# Mutating a minibinder against a metallophosphoesterase

The starting design is a 64-residue minibinder that rests two of its three helices on a metallophosphoesterase family protein from Eubacteriales. All structures and binding outcomes here are computed predictions, and none comes from an assay.

Target sequence: MANKYLSDLHLGHAHILEMSKRGEKFADVEEMNRYIIRVWNEHVDNSDDVWIPGDFSYRSGVAVGTYLNQMKGHKHLVIGNHDIKWMKNIQLNKYFENVSHMEVIKDGKKTITICHYPMMEWSQSRYAKCNPDGCSWLIHGHIHDSTTCAAYRYIKEYLPCALNACFDINDHPVTLEELIENNRKWYGR

Starting binder: SDEELIDLAYYILFFRAGKLYNNKKLFDEVMEDAFEIMEEIEENGLTEETLKKIIEVYEKYLAQ

A model of the two together, with the target as the first chain:
């Protein structure tokens, strides 16, 4: 049993292929959906807790429950802006252990704050600043693989314990240790 | 550009929301207000009306 993290899957979102580098990797939304579900199931055991920092699906042509029924693990949703509409049409407690705007959890001895949006500060974030390999981390989504947005630039310079969990830089559900390494590579640290 | 202004709107509304980490009720209120504003921006673009709403949320909850 482990904690896994992945955000901004955008299942069903055909236009993301035109707006991002996903269009270089996937020919159509069905190929993207199949890939995401496959890599999810290759990296998630049924006993795992998977924390989703938002934007699970957007503008999907199929019911979102169809994706959720194929995906292993105990799922936890931290709400992103694109989740609002599909959430109204589904019995959330059938599919998710919990749904919230922000979560604070333990992963081993580390305190993890989870929010869809990157943030400048979080629970115990002062201690993370004083000890960047320390006990308090933020896991967020939203910015995908953007290197030009204000949040990217600020986090790269000042917030080494803020971790981007977007599919676009992680590819599959990851442990905290994998997430840290993926972010180290992505920020060029 | 419109993308840069929308990015700034996200920055103003959400990047500072973490200062409310000890007050889940206020944090949830900010998120719900911000979601409504961002939905309006997606439907209608960034307008003077939505800009006023962004400033009101910021001043009410985040400017401290």
């Amino acid at each position: 049993m482990a904690n896994k993290y992945l955000s901004d899957l955008h299942l069903g979102h055909a236009h993301i292929l035109e707006m991002s580098k996903r269009g270089e990797k996937f020919a159509d939304v069905e190929e993207m959906n199949r890939y995401i579900i496959r890599v999810w199931n290759e990296h998630v055991d049924n006993s795992d807790d998977v924390w989703i920092p938002g934007d699970f699906s957007y503008r999907s042509g199929v019911a979102v429950g169809t994706y959720l029924n194929q995906m292993k693990g105990h799922k936890h949703l931290v709400i992103g802006n694109h989740d609002i509409k599909w959430m109204k049409n589904i019995q959330l407690n059938k599919y998710f252990e919990n749904v919230s705007h922000m979560e604070v959890i333990k992963d081993g001895k580390k305190t993890i704050t989870i929010c869809h949006y990157p943030m400048m500060e979080w629970s115990q974030s002062r201690y993370a600043k004083c000890n960047p390999d320390g006990c308090s981390w933020l896991i967020h989504g939203h910015i995908h693989d953007s290197t030009t947005c204000a949040a990217y630039r600020y986090i790269k310079e000042y917030l080494p314990c803020a971790l981007n969990a977007c599919f676009d830089i992680n590819d599959h559900p990851v442990t905290l240790e994998e997430l840290i390494e993926n972010n180290r590579k992505w920020y060029g640290r | 550009s419109d993308e840069e202004l929308i990015d700034l709107a996200y920055y103003i509304l959400f990047f500072r929301a973490g200062k409310l980490y000890n007050n889940k009720k206020l944090f949830d209120e900010v998120m719900e207000d911000a979601f409504e504003i961002m939905e309006e921006i997606e439907e209608n673009g960034l307008t003077e009306e939505t800009l006023k709403k962004i400033i009101e949320v910021y001043e009410k909850y985040l400017a401290q």

Helix 1 follows the target's loop from Y117 to S123 and reaches the helix carrying A150 and Y154. Helix 2 covers target H101, M102 and the area around N81. Each trial mutates the parent, the best binder so far.

## Trial 1: F15Y and Y21N

What happens with F to Y at position 15 and Y to N at position 21?

Result: The predicted effect is strongly negative. In helix 1, F15 nestles against target P118, M119, M120, Y154, I155 and L159, with a backbone hydrogen bond to M120. Y15 keeps only the packing on M120, perhaps because its hydroxyl suits this greasy patch poorly. N21 also loses target S123, so either mutation could be responsible.

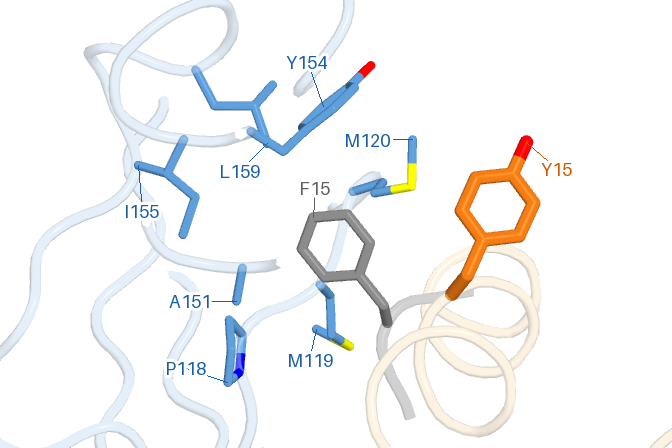
F15Y beside target P118, M119, M120 and Y154, with the old side chain gray, the new one orange and target residues blue. Only one of the repeated predictions is pictured each time, with dashes for its possible hydrogen bonds; the text goes by what most predictions agree on, which may be fewer bonds.

## Trial 2: Y11M

How does Y to M at position 11 fare?

Result: The predicted effect is positive, and M11 joins the parent. This helix 1 position touched target A150 and now reaches A151 too. A flexible methionine may fit these small alanines better than a rigid ring.

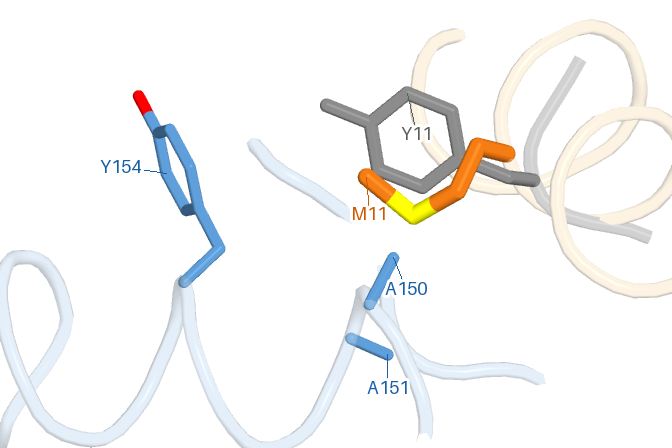
Y11M near target A150, A151 and Y154.

## Trial 3: Y21G

What does Y to G at position 21 do?

Result: It has a large negative predicted effect. Y21 lies against target W122 and S123, whereas glycine only grazes M102. Lost packing is a likely cause, and glycine may also loosen the end of helix 1.

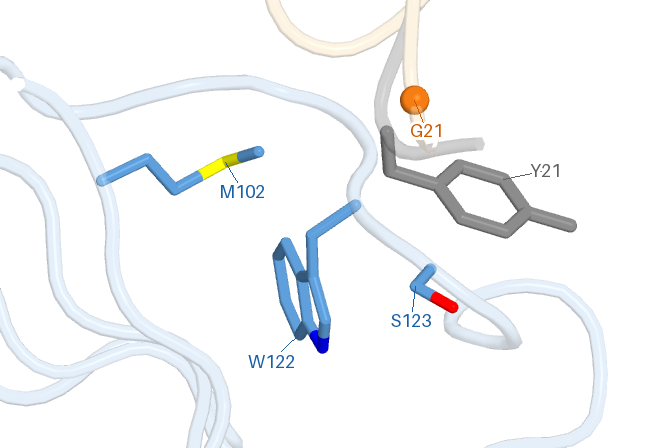
Y21G with target M102, W122 and S123.

## Trial 4: F15I and D28N

What about F to I at position 15 with D to N at position 28?

Result: The prediction is strongly negative. I15 holds on to target M120 but loses the rest of the phenylalanine's patch. In helix 2, N28 touches target H101 as D28 did. That points toward position 15, without isolating it.

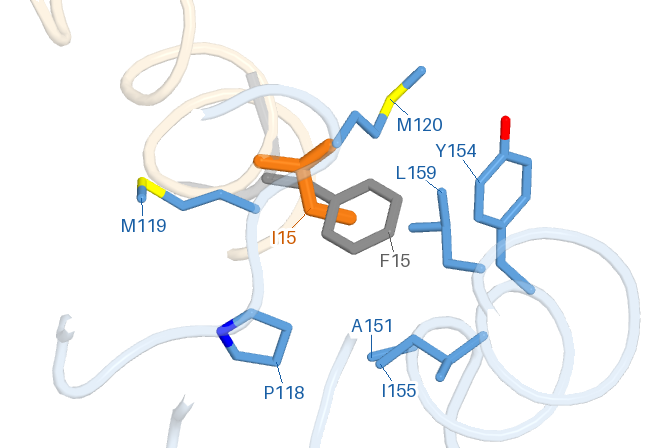
F15I facing target P118, M119, M120 and Y154.

## Trial 5: N22D

Does N to D at position 22 matter?

Result: The predicted effect is neutral, and the parent stays. Neither side chain at this loop position keeps contact with the target, which may explain why the added charge is tolerated.

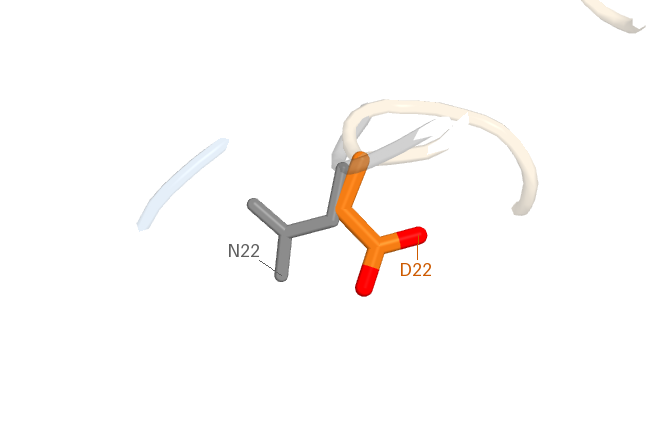
N22D, with no target residue near enough to draw.

## Trial 6: D7W, K19N and E42Y

What follows from D to W at position 7, K to N at position 19 and E to Y at position 42?

Result: Together they have a strongly negative predicted effect. In the parent, D7 hydrogen-bonds to the backbone of target A150, K19 lies against target E121, and E42 hydrogen-bonds to target Y58. The mutant cannot be placed reliably, so its contacts offer no explanation.

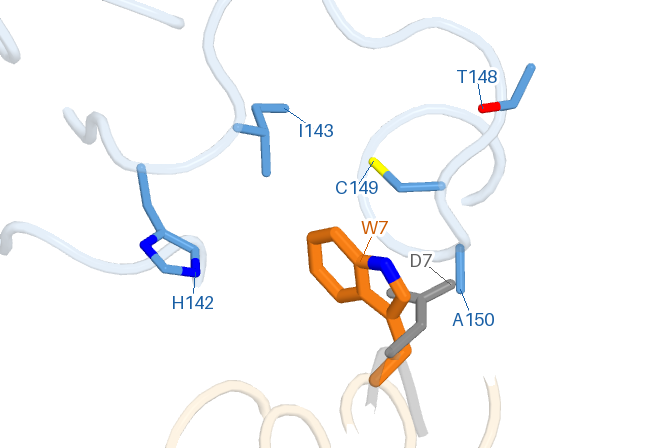
D7W with target H142, C149 and A150.

## Trial 7: V30F and M38V

How do V to F at position 30 and M to V at position 38 play out?

Result: The pair's predicted effect is positive, and both are carried forward. In helix 2, V38 meets target N81, where methionine had no lasting contact. Position 30 stays off the interface, though phenylalanine might alter the binder's own packing. Neither mutation can be credited alone.

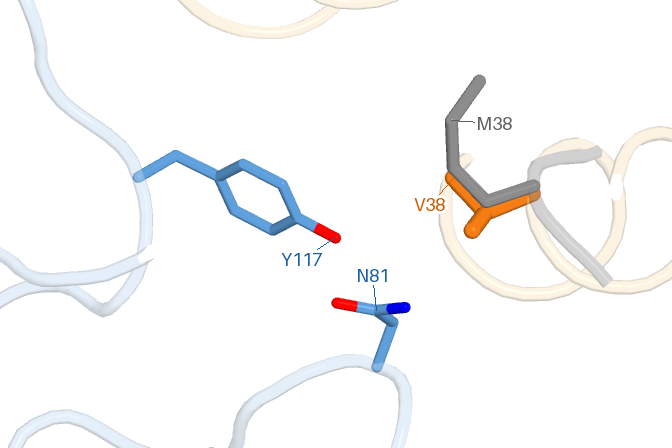
M38V beside target N81 and Y117.

## Trial 8: F15A, Y21F and F27Y

What comes of F to A at position 15, Y to F at position 21 and F to Y at position 27?

Result: A large negative effect is predicted. A15 retains target M120 but gives up P118, M119 and Y154. F21 adds target M102 and T113, while Y27 trades target H101 and M119 for a hydrogen bond to the M102 backbone. The missing ring at 15 is again a plausible cause.

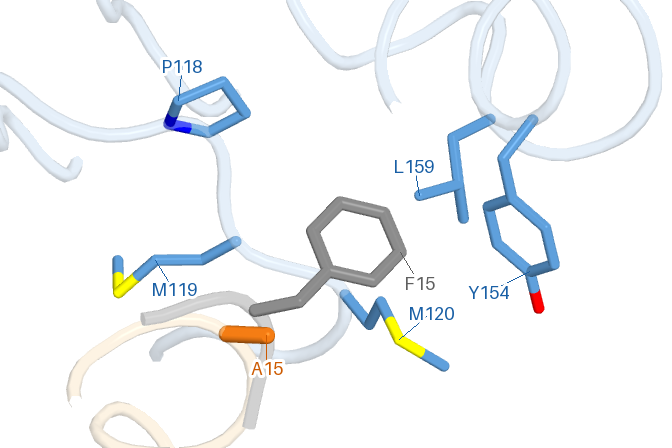
F15A opposite target P118, M119, M120 and Y154.

## Trial 9: D7E, R16E and E42D

What if D goes to E at position 7, R to E at position 16 and E to D at position 42?

Result: Predicted binding is essentially unchanged, so the parent remains. E7 hydrogen-bonds to target H142 instead of A150, E16 only brushes target M120, and D42 loses the hydrogen bond to target N81. These polar contacts seem adjustable, unless gains and losses cancel.

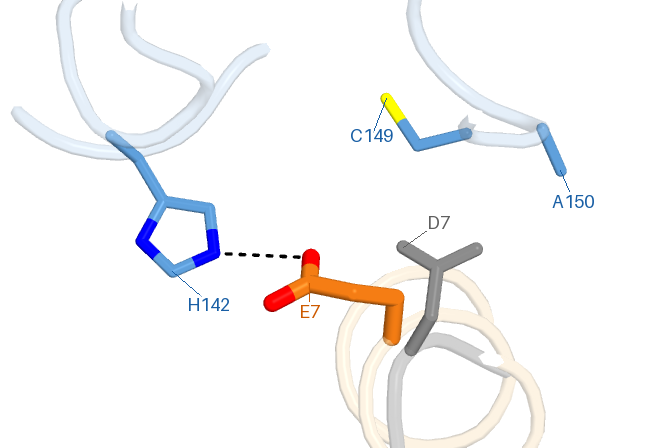
D7E near target H142, C149 and A150.

## Trial 10: A17L, G18W and E42T

What happens with A to L at position 17, G to W at position 18 and E to T at position 42?

Result: The predicted effect is positive, and all three enter the parent. A17 and G18 hardly reached the target from helix 1. Now L17 contacts target M102 and M119, and W18 spreads across M102, V104, T113, M119, E121, W122 and S123, plausibly burying more nonpolar surface. Binder Y21 moves from target W122 and S123 to M102 and V104, while T42 drops the hydrogen bond to target N81.

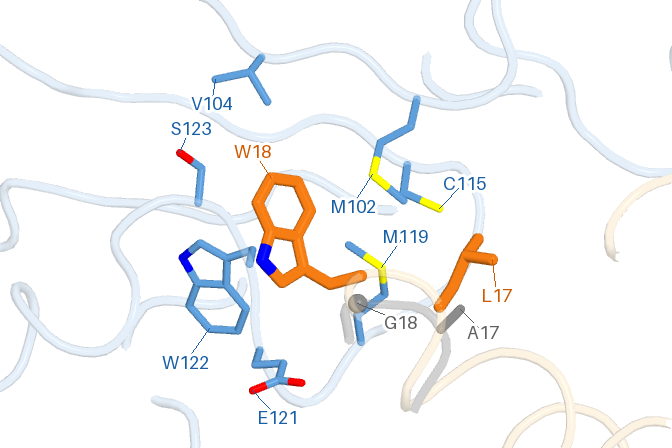
G18W and A17L with target M102, V104, M119 and W122.

## Trial 11: L17A and T42E

How does the binder respond to L to A at position 17 and T to E at position 42?

Result: These reversions are strongly negative in the prediction. A17 loses target M102 and only skims M119, while E42 gains a hydrogen bond to target H82. The loss suggests that W18 needs the leucine beside it, although position 42 could contribute.

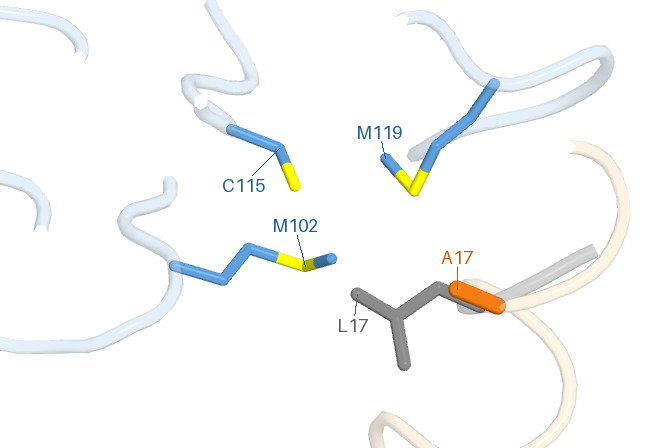
L17A near target M102, C115 and M119.

## Trial 12: A34S

What does A to S at position 34 change?

Result: The predicted effect is negative and large. A34, in helix 2, has no persistent target contact, and the mutant has no dependable placement, so contacts do not explain this. Serine is more polar and less helix-friendly, and may disturb the fold.

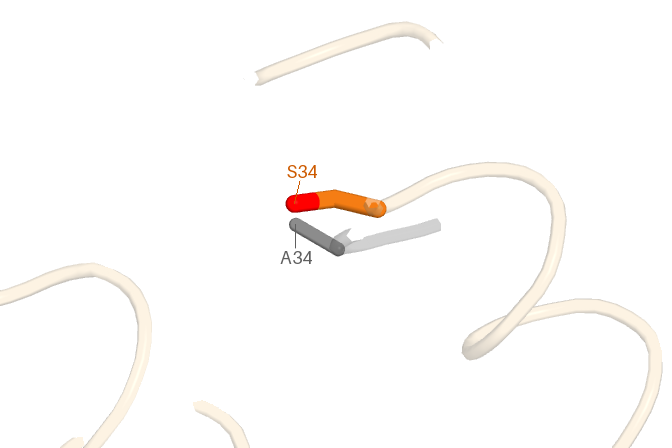
A34S, with no target residue within drawing range.

## Trial 13: W18G and I55K

What about W to G at position 18 with I to K at position 55?

Result: The predicted effect is strongly negative. The tryptophan's broad footprint shrinks to glancing contact with target M119 and E121, and the binder shifts. Position 55, in helix 3, stays off the interface, though lysine could affect folding.

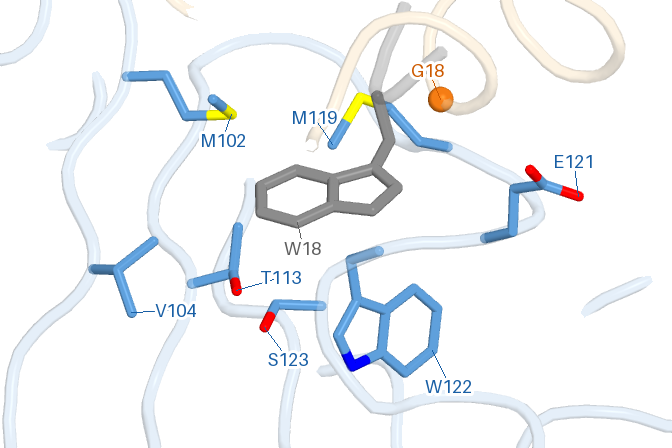
W18G with target M102, V104, T113 and W122.

## Trial 14: W18G, A34S and L51A

Where do W to G at position 18, A to S at position 34 and L to A at position 51 lead?

Result: They produce a large negative predicted effect. The W18 packing disappears, and binder L17 loses target M102. Positions 34 and 51 have no stable target contact before or after, so any cost there is probably indirect.

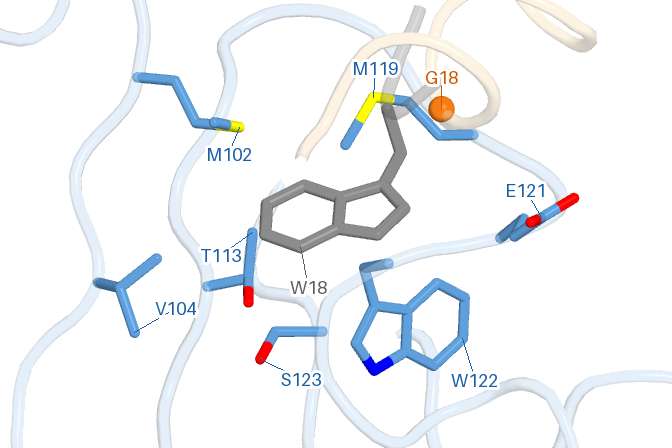
W18G beside target M119, E121, W122 and S123.

## Trial 15: W18G

What does W to G at position 18 do alone?

Result: Its predicted effect is strongly negative, which isolates the tryptophan's value in this parent. G18 scarcely reaches the target, and L17 again loses target M102. Binder Y21 returns to target W122 and S123, apparently without making up the difference.

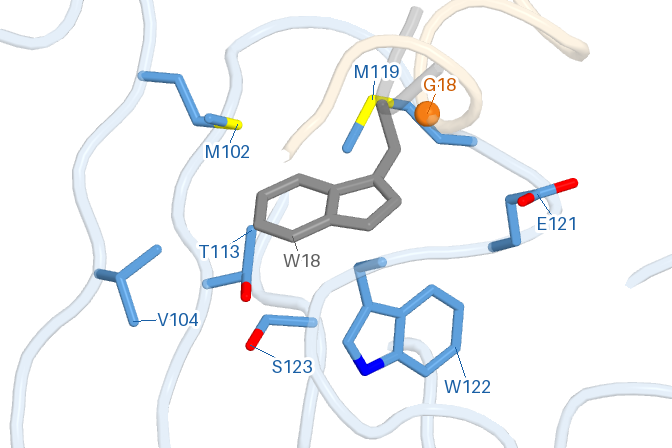
W18G facing target M102, V104, M119 and W122.

## Trial 16: I12T and A34S

How do I to T at position 12 and A to S at position 34 fare?

Result: The prediction is strongly negative. Position 12 remains off the interface, and S34 just grazes target Y117. The binder shifts, with L17 losing target M102 and W18 losing target V104. The two polar substitutions may unsettle how the helices pack.

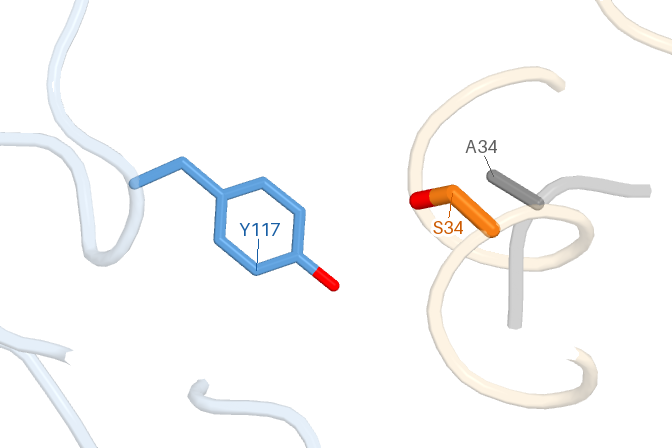
A34S near target Y117.

## Trial 17: L17A and W18G

What happens when L to A at position 17 accompanies W to G at position 18?

Result: The predicted effect is negative. The small residues retain only faint contact with target M119 and, for G18, E121. The drop is milder than with W18G alone, which the contacts do not explain. Possibly leucine is useful here only beside tryptophan.

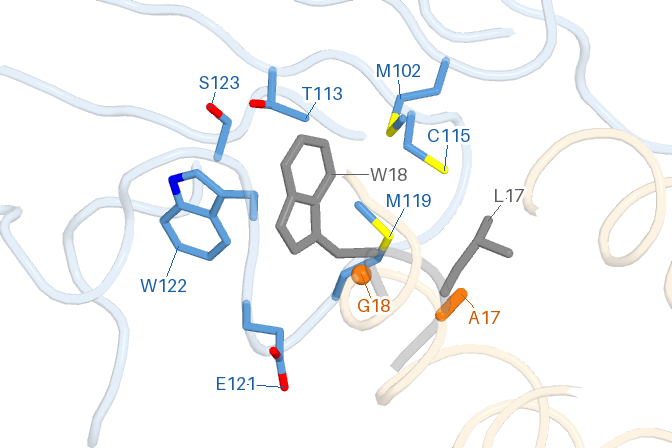
W18G and L17A with target M102, T113, M119 and W122.

## The final design

The best design comes from trial 10 and carries Y11M, A17L, G18W, V30F, M38V and E42T. Its predicted binding is far better than the start's, and its interface is modelled with confidence.

Final binder: SDEELIDLAYMILFFRLWKLYNNKKLFDEFMEDAFEIVEEITENGLTEETLKKIIEVYEKYLAQ

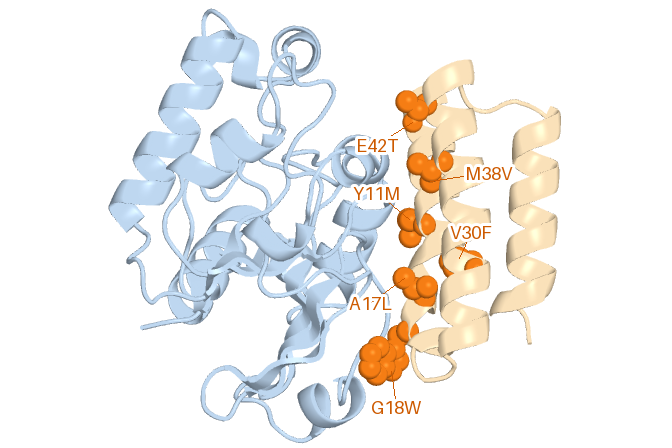
The final complex, with the target pale blue, the binder pale orange and side chains that differ from the start as orange spheres.

## What this target wants

The predictions favor large nonpolar side chains along helix 1. W18, the best-supported choice, covers target M102, V104, T113 and the loop around W122, and is best kept paired with L17. F15 sits on target P118 to M120 and Y154; every replacement fared badly, though always alongside other mutations. Methionine is preferred to tyrosine at 11, and an aromatic ring to glycine at 21.

On helix 2, F27, M31 and F35 cover target H101, with F35 and V38 meeting N81. V38 is favored together with F30. Polar positions 7, 16 and 42 appear to allow some variation, as does loop position 22.

The predictions argue against glycine at 18 or 21, the combination of D7W, K19N and E42Y, and serine at 34, where alanine matters despite having no lasting contact with the target.